Q: The target is a DUF1292 domain-containing protein, and the binder is a nanobody.

Target: MTVSIMDAAMTYTKEDGYVGKVQFSVEGHAHEYEITLHSKRGTDWGYGLFFLNESGKEEQLEQVEDELEENDELFDQLVQAAKDKLAP

Starting design: EVQLVESGGGLVQPGRSLTLSCAASGFTISGYLMTWYRQAPGKQRELVAFIMGERIYYADSVKGRFTISRDNAKNSIYLQMNSLRPEDTALYYCAARTGFVLRGGERLRYWGQGTQVTVSS

Backbone model:
């Protein structure tokens, strides 16, 4: 699955941990996505996946969710895109 | 036992309003992405609206006419449908999905059976 990063952001506080989001497109998909990311310590990540602007095909969203669970490289790519925006 | 039960559908004239309800049992809706879908015969399933926490989405075809809301005390979500049109005719059903999932954790999805909305003269 090939993705293109459109925007990314991340913040860190001691109280909240790492909180980020990445907006991306998927080659061959009808609509764009936003992933929200959270990790208290930066090692274990939780996420939620949403359509960015318009609702797309639910089956395509489910494909992305499955890839996020199965494809370590994709997940790490999205996490790293957000981390690259982290301010000191 | 997990259940999602929709109610409030019916036959209404164009321009009128309906409120749909989706009551959940067997789980607490907080922390889940709750969604209204609709499907008319012979057409693709359409996402109508979703709510999770403060995040709310509406399909363009219903934006400004429909409002999704949540009542955590009643473990229910609602869809207020105003200015109904014949093209809103469909089986409306709700679904729940874990909205925030720890990677490697269990993803859960539940579906309701649906309530029919028919908009006709």

How does the starting design sit?

A: Its CDR2 covers the target's strand residue F50 and the loop around S55. CDR3 pairs with the backbone of target W45 and Y47 and extends arginines toward an acidic helical stretch that includes E65, E69 and D72. Numbering runs sequentially along each chain, with no antibody scheme. Every structure and effect on binding here is computed, not measured. Each step makes one or more swaps in the template, the best design so far.

Q: What do R103S and R107S do together in CDR3?

A: They are predicted to impair binding. Binder R103 forms a salt bridge with target D72, and binder R107 with target E65. Serines offer neither that reach nor that charge, but the variant cannot be placed reliably, and the two effects cannot be separated.

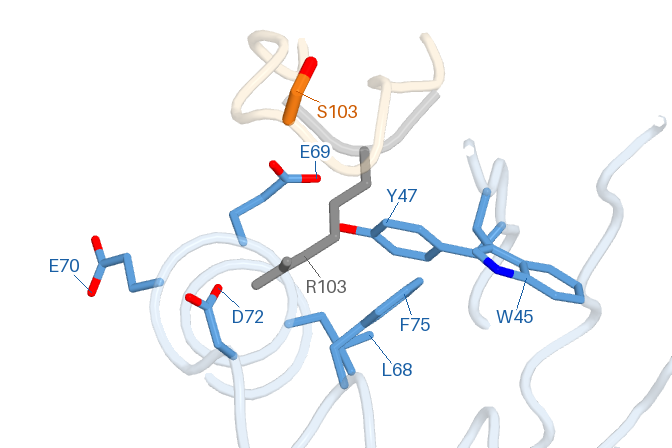
R103S overlaid on the template's pose, with the old side chain gray, the new one orange and target residues, including Y47, E69 and D72, blue. Only one of the repeated predictions is pictured each time, with dashes for its possible hydrogen bonds; the text follows the consensus of the predictions, so the two can differ.

Q: And R107P alone?

A: The modelled interaction gets weaker, and the binder's position becomes uncertain. Proline cannot replace arginine's salt bridge to target E65, and it may also constrain the loop.

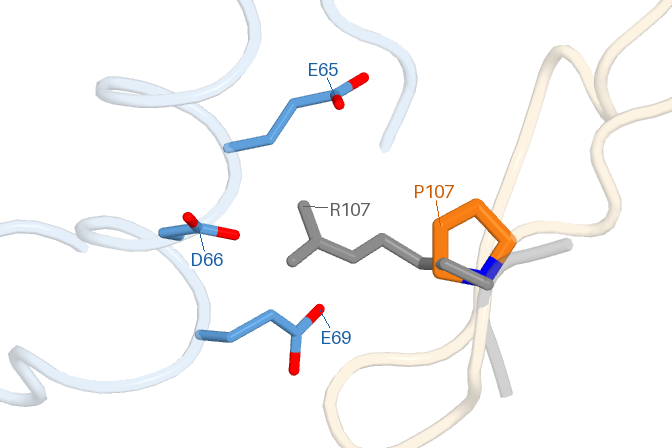
R107P beside target E65, D66 and E69.

Q: What about Y57S in CDR2?

A: This swap is predicted to improve binding and enters the template. Tyrosine rests against target E54 and S55, hydrogen bonding to the S55 backbone. Serine keeps that bond and adds others to the target's N53 backbone and S55 side chain, so a small hydroxyl-bearing residue seems to suit this polar loop.

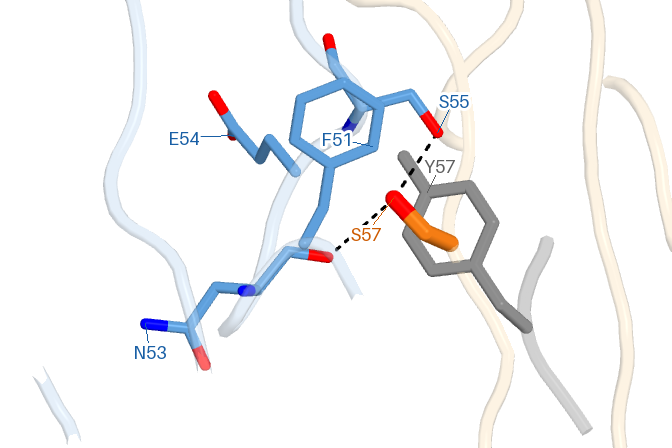
Y57S with target N53, E54 and S55.

Q: How does F50M, in the binder's CDR2, fare?

A: The modelled interaction gets much stronger, and the swap is carried forward. Phenylalanine touches target F50 and F51, whereas methionine lies against F51 alone. Elsewhere, binder R107 trades a hydrogen bond to target Y47 for a salt bridge with D66, and binder S57 loses its bond to target N53. A flexible chain may fit better than a ring, though the contacts hardly explain so large a gain.

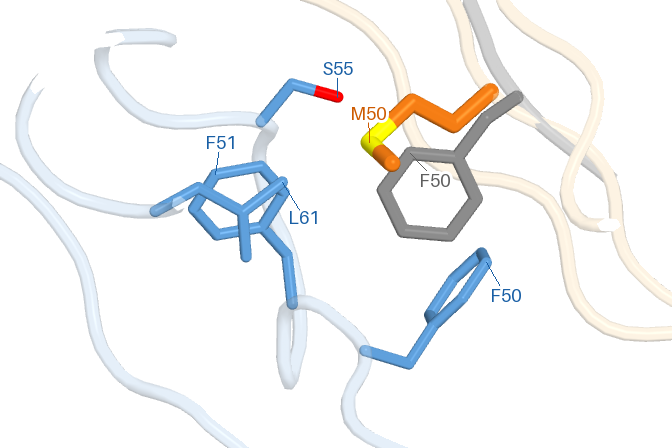
Binder F50M among target F50, F51, S55 and L61.

Q: What does R55Y do in the same loop?

A: It is predicted to be strongly deleterious. Both side chains lean on target F50, but tyrosine gives up the salt bridge to target E34. Its new hydrogen bond to the target's F51 backbone apparently cannot compensate.

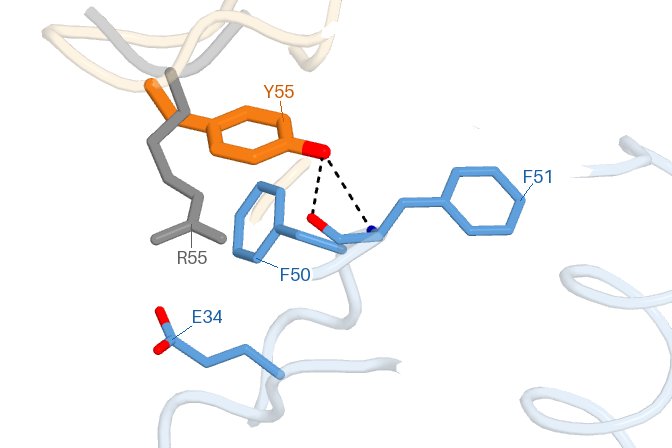
R55Y near target E34, F50 and F51.

Q: Suppose M52F in CDR2 comes with R109Y in CDR3?

A: The pair is predicted to be beneficial, and both join the template. Binder F52 covers target F50 as methionine does, perhaps with a better fit between rings. Binder Y109 drops arginine's salt bridge to target E62 and only grazes E65, while binder R107 loses its bridge to target D66. Neither swap can be credited separately.

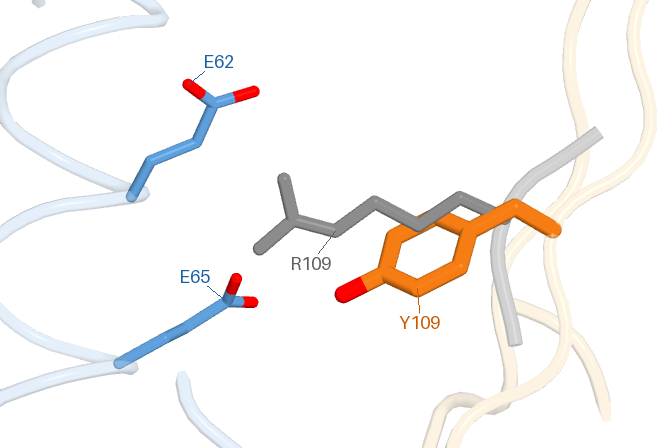
R109Y with target E62 and E65.

Q: What follows from R103L?

A: It is predicted to impair binding severely. Binder R103 lies along target Y47 and F75, pairs its charge with D72, and hydrogen bonds to the backbones of W45, L68 and E69. Leucine keeps hydrocarbon bulk but lacks the charged tip, which may be why no dependable complex emerges.

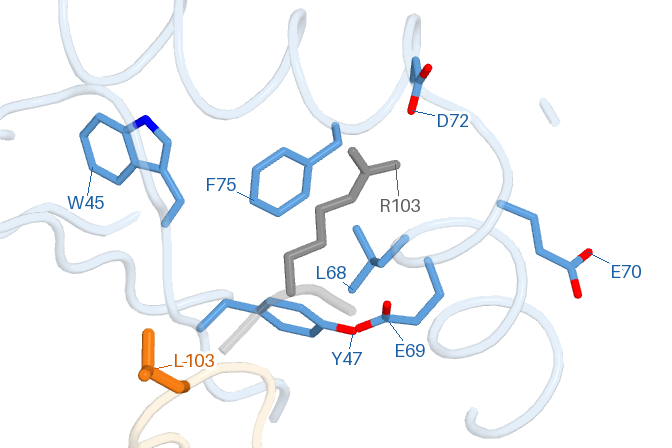
R103L on the template's pose, with target W45, Y47, E69, D72 and F75.

Q: How about V101F with R107H, both in CDR3?

A: The modelled interaction gets much weaker. Binder F101 retains valine's backbone pairing and side-chain contact with target Y47. Histidine, shorter than arginine and mostly uncharged, leaves target Y47 and E65 for E69. Binder R103 also stops pressing against target D72, although binder R45 gains a salt bridge to target E62. Either swap could contribute to the decline.

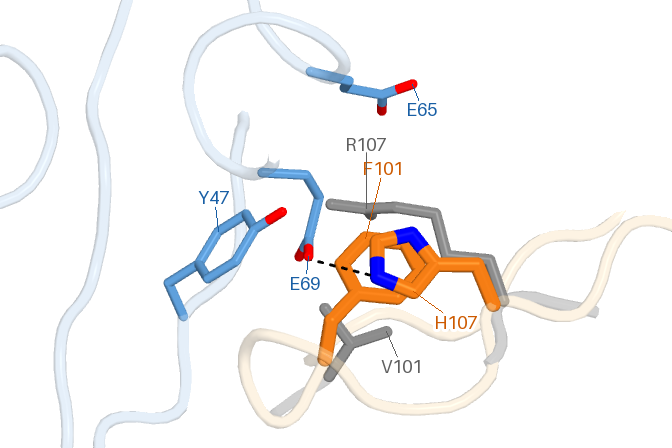
V101F and R107H with target Y47, E65 and E69.

Q: And G104D, also in CDR3?

A: That is predicted to be highly deleterious. The glycine backbone hydrogen bonds to target E69. The variant has no trustworthy placement, but aspartate would plausibly crowd the loop and bring a negative charge up to an acidic surface.

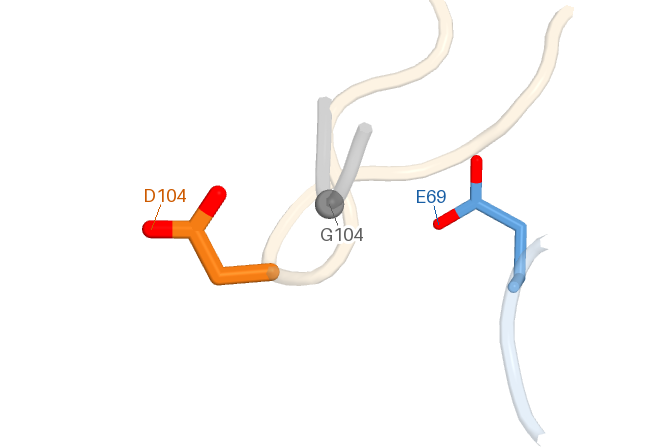
G104D superimposed on the template's pose beside target E69.

Q: What happens with S57Q and V101I?

A: Together they are predicted to impair binding greatly. Glutamine reaches target F51 and N53 in place of serine's partner S55. Binder Y58 loses its backbone bonds to target S55, and binder D60 its bond to target H31. Binder I101 keeps valine's contacts with target Y47, so suspicion falls on glutamine, though this step does not isolate it.

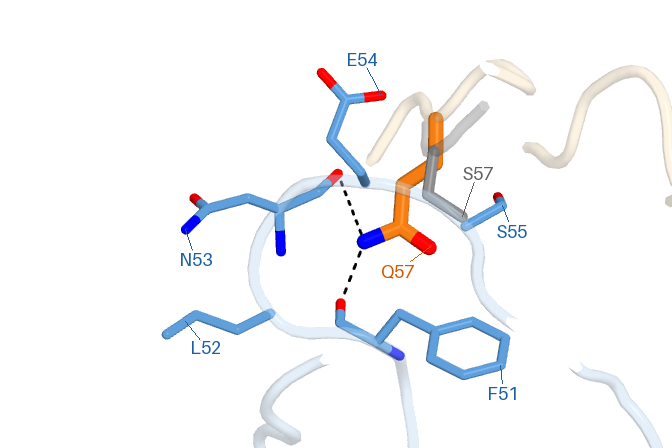
S57Q alongside target F51, N53 and S55.

Q: What is the effect of R55F?

A: The modelled interaction becomes far weaker, with no reliable arrangement of the two proteins. Phenylalanine could in principle meet target F50, but it cannot reproduce arginine's salt bridge with target E34.

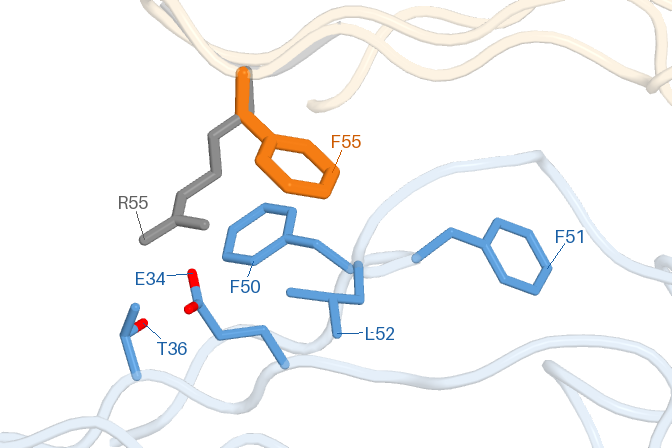
R55F laid onto the template's pose near target E34, T36 and F50.

Q: And V101L combined with G104V?

A: This combination is predicted to be very deleterious. In the template, binder V101 and G104 make backbone hydrogen bonds to target Y47 and E69, respectively. The variant's contacts are too uncertain to read. As with aspartate, position 104 may lack room for a side chain, but leucine could share the blame.

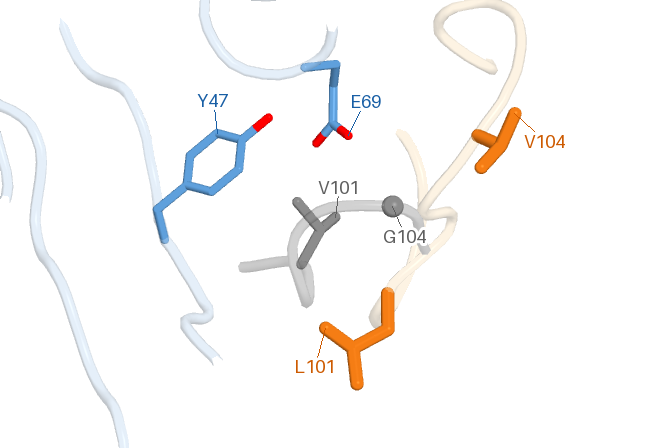
V101L and G104V on the template's pose, with target Y47 and E69.

Q: What if M50F restores the binder's phenylalanine?

A: Binding is predicted to be sharply impaired. Methionine now nestles against target F51 and L61, while the ring touches target F50 and F51 and misses L61. Binder S57 shifts its contacts, and binder D60 loses its bond to target H31. Methionine is thus favored in both backgrounds, possibly because it bends to fit between strand and helix.

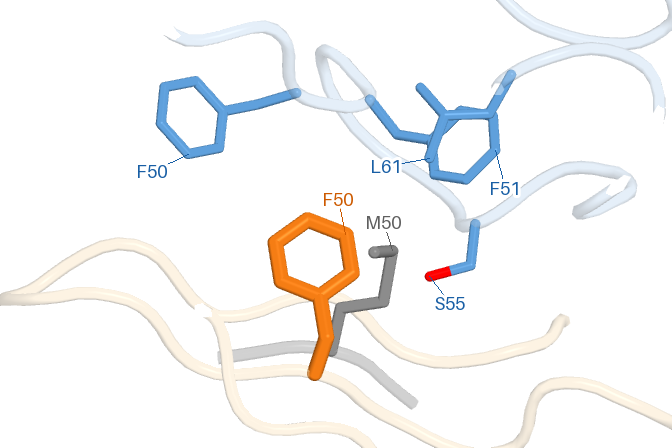
Binder M50F among target F50, F51, S55 and L61.

Q: What does R107H do by itself?

A: The modelled interaction gets weaker. Histidine again contacts target E69, giving up arginine's salt bridge to E65 and hydrogen bond to Y47. Binder Y37 also loses its bond to target E58. The decline is smaller than with V101F included, suggesting that the ring at 101 carries its own cost.

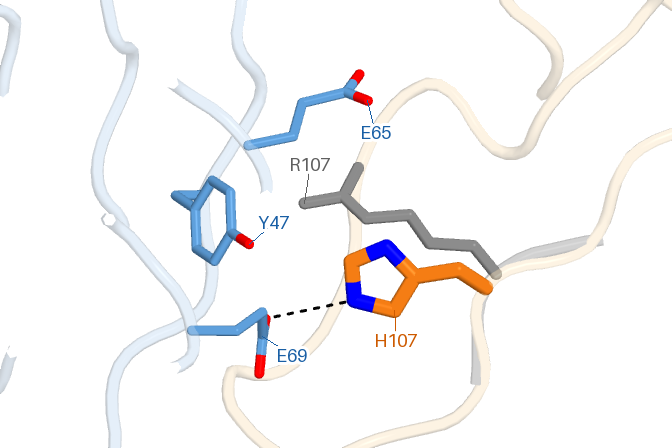
R107H with target Y47, E65 and E69.

Q: How do F100N and R103T fare in CDR3?

A: They are predicted to impair binding heavily. Binder F100 lies over target H38, G46 and Y47, and binder R103 spans from target W45 to the acidic helical stretch. Small polar replacements probably cover neither patch, but the complex is uncertain and their shares are unknown.

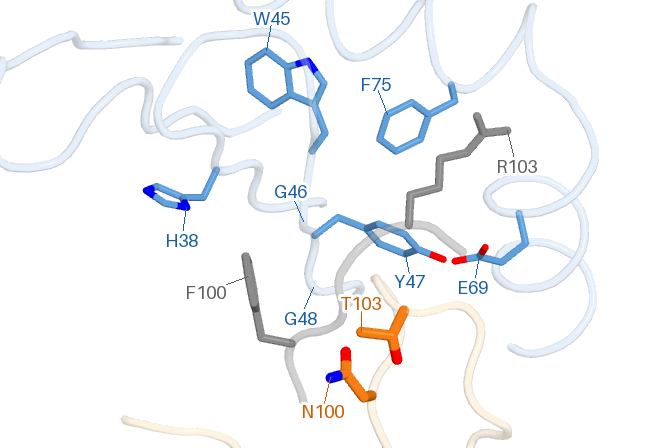
R103T and F100N overlaid on the template's pose, with target H38, Y47, E69 and F75.

Q: What about R55L?

A: Leucine is predicted to be strongly deleterious, and no convincing placement results. Arginine serves both target F50 and E34, whereas a purely hydrophobic chain could presumably satisfy only F50.

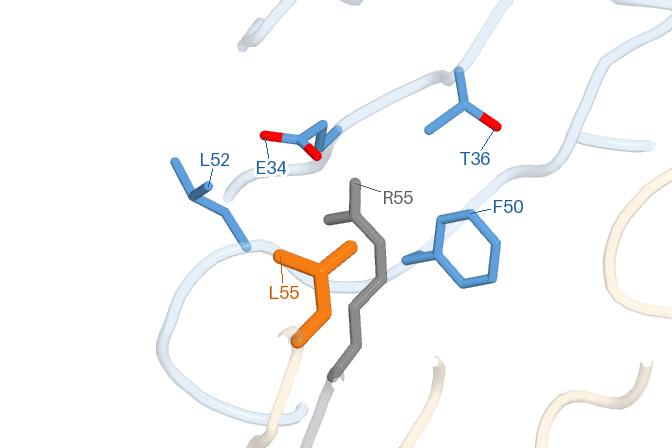
R55L near target E34, T36, F50 and L52.

Q: And R55Y, now that the template carries F52 and Y109?

A: Again the modelled interaction gets much weaker, this time without a dependable structure. Every replacement tried at binder position 55 removes the positive charge facing target E34, which is the likeliest common cause.

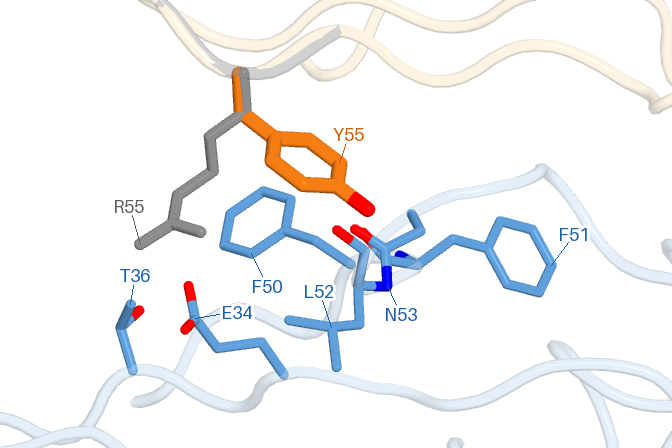
R55Y on the template's pose beside target E34, F50 and F51.

Q: What comes of R103V?

A: It is predicted to impair binding by a wide margin. The new contacts cannot be assigned, but short, branched valine seems unable to lie along target Y47 and F75 as arginine does, and it has no charge for target D72.

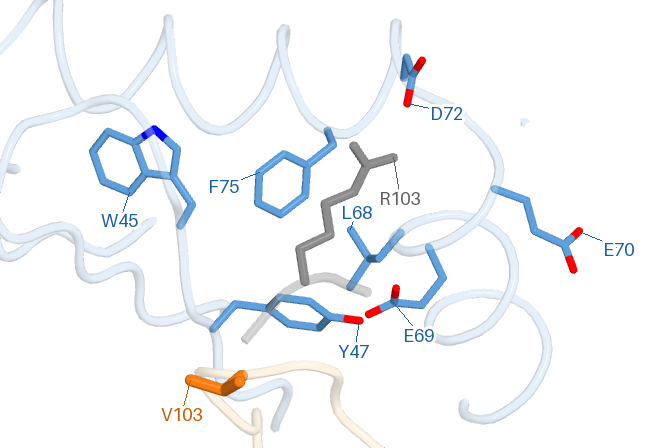
R103V superimposed on the template's pose, with target Y47, E69, D72 and F75.

Q: Which design comes out best overall?

A: The template carrying F50M, M52F, Y57S and R109Y. It is predicted to bind far better than the start, and its interface is modelled with confidence.

Its sequence: EVQLVESGGGLVQPGRSLTLSCAASGFTISGYLMTWYRQAPGKQRELVAMIFGERISYADSVKGRFTISRDNAKNSIYLQMNSLRPEDTALYYCAARTGFVLRGGERLYYWGQGTQVTVSS

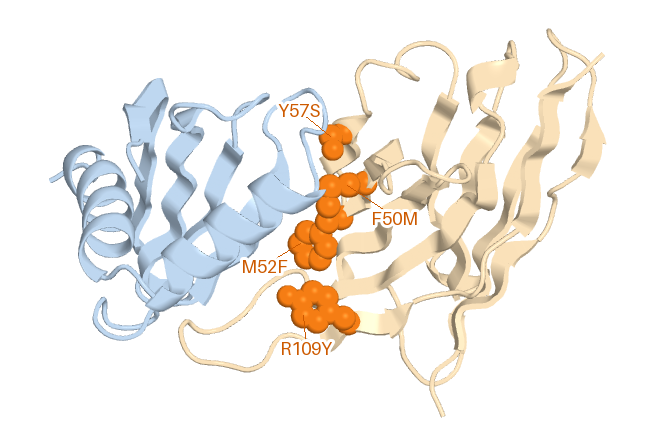
The whole final complex, with the target pale blue, the binder pale orange and side chains that differ from the start as orange spheres.

Q: What does this target want from a binder?

A: The predictions favor arginines at binder positions 55, 103 and 107, where long chains lie against the surface and pair with target E34, D72 and E65, respectively. In CDR3 they also favor valine at 101 against target Y47 and glycine at 104 beside target E69. Binder F100 covers the patch around target H38, though it is never changed alone.

In CDR2, they favor flexible methionine at 50 against target F51 and L61, and small, polar serine at 57 beside target S55. Binder F52 and Y109 are supported only as a pair. The choices to avoid, by these predictions, are uncharged replacements for the three key arginines, aromatic rings at binder 50 or 57, and probably extra bulk at 101 or any side chain at 104.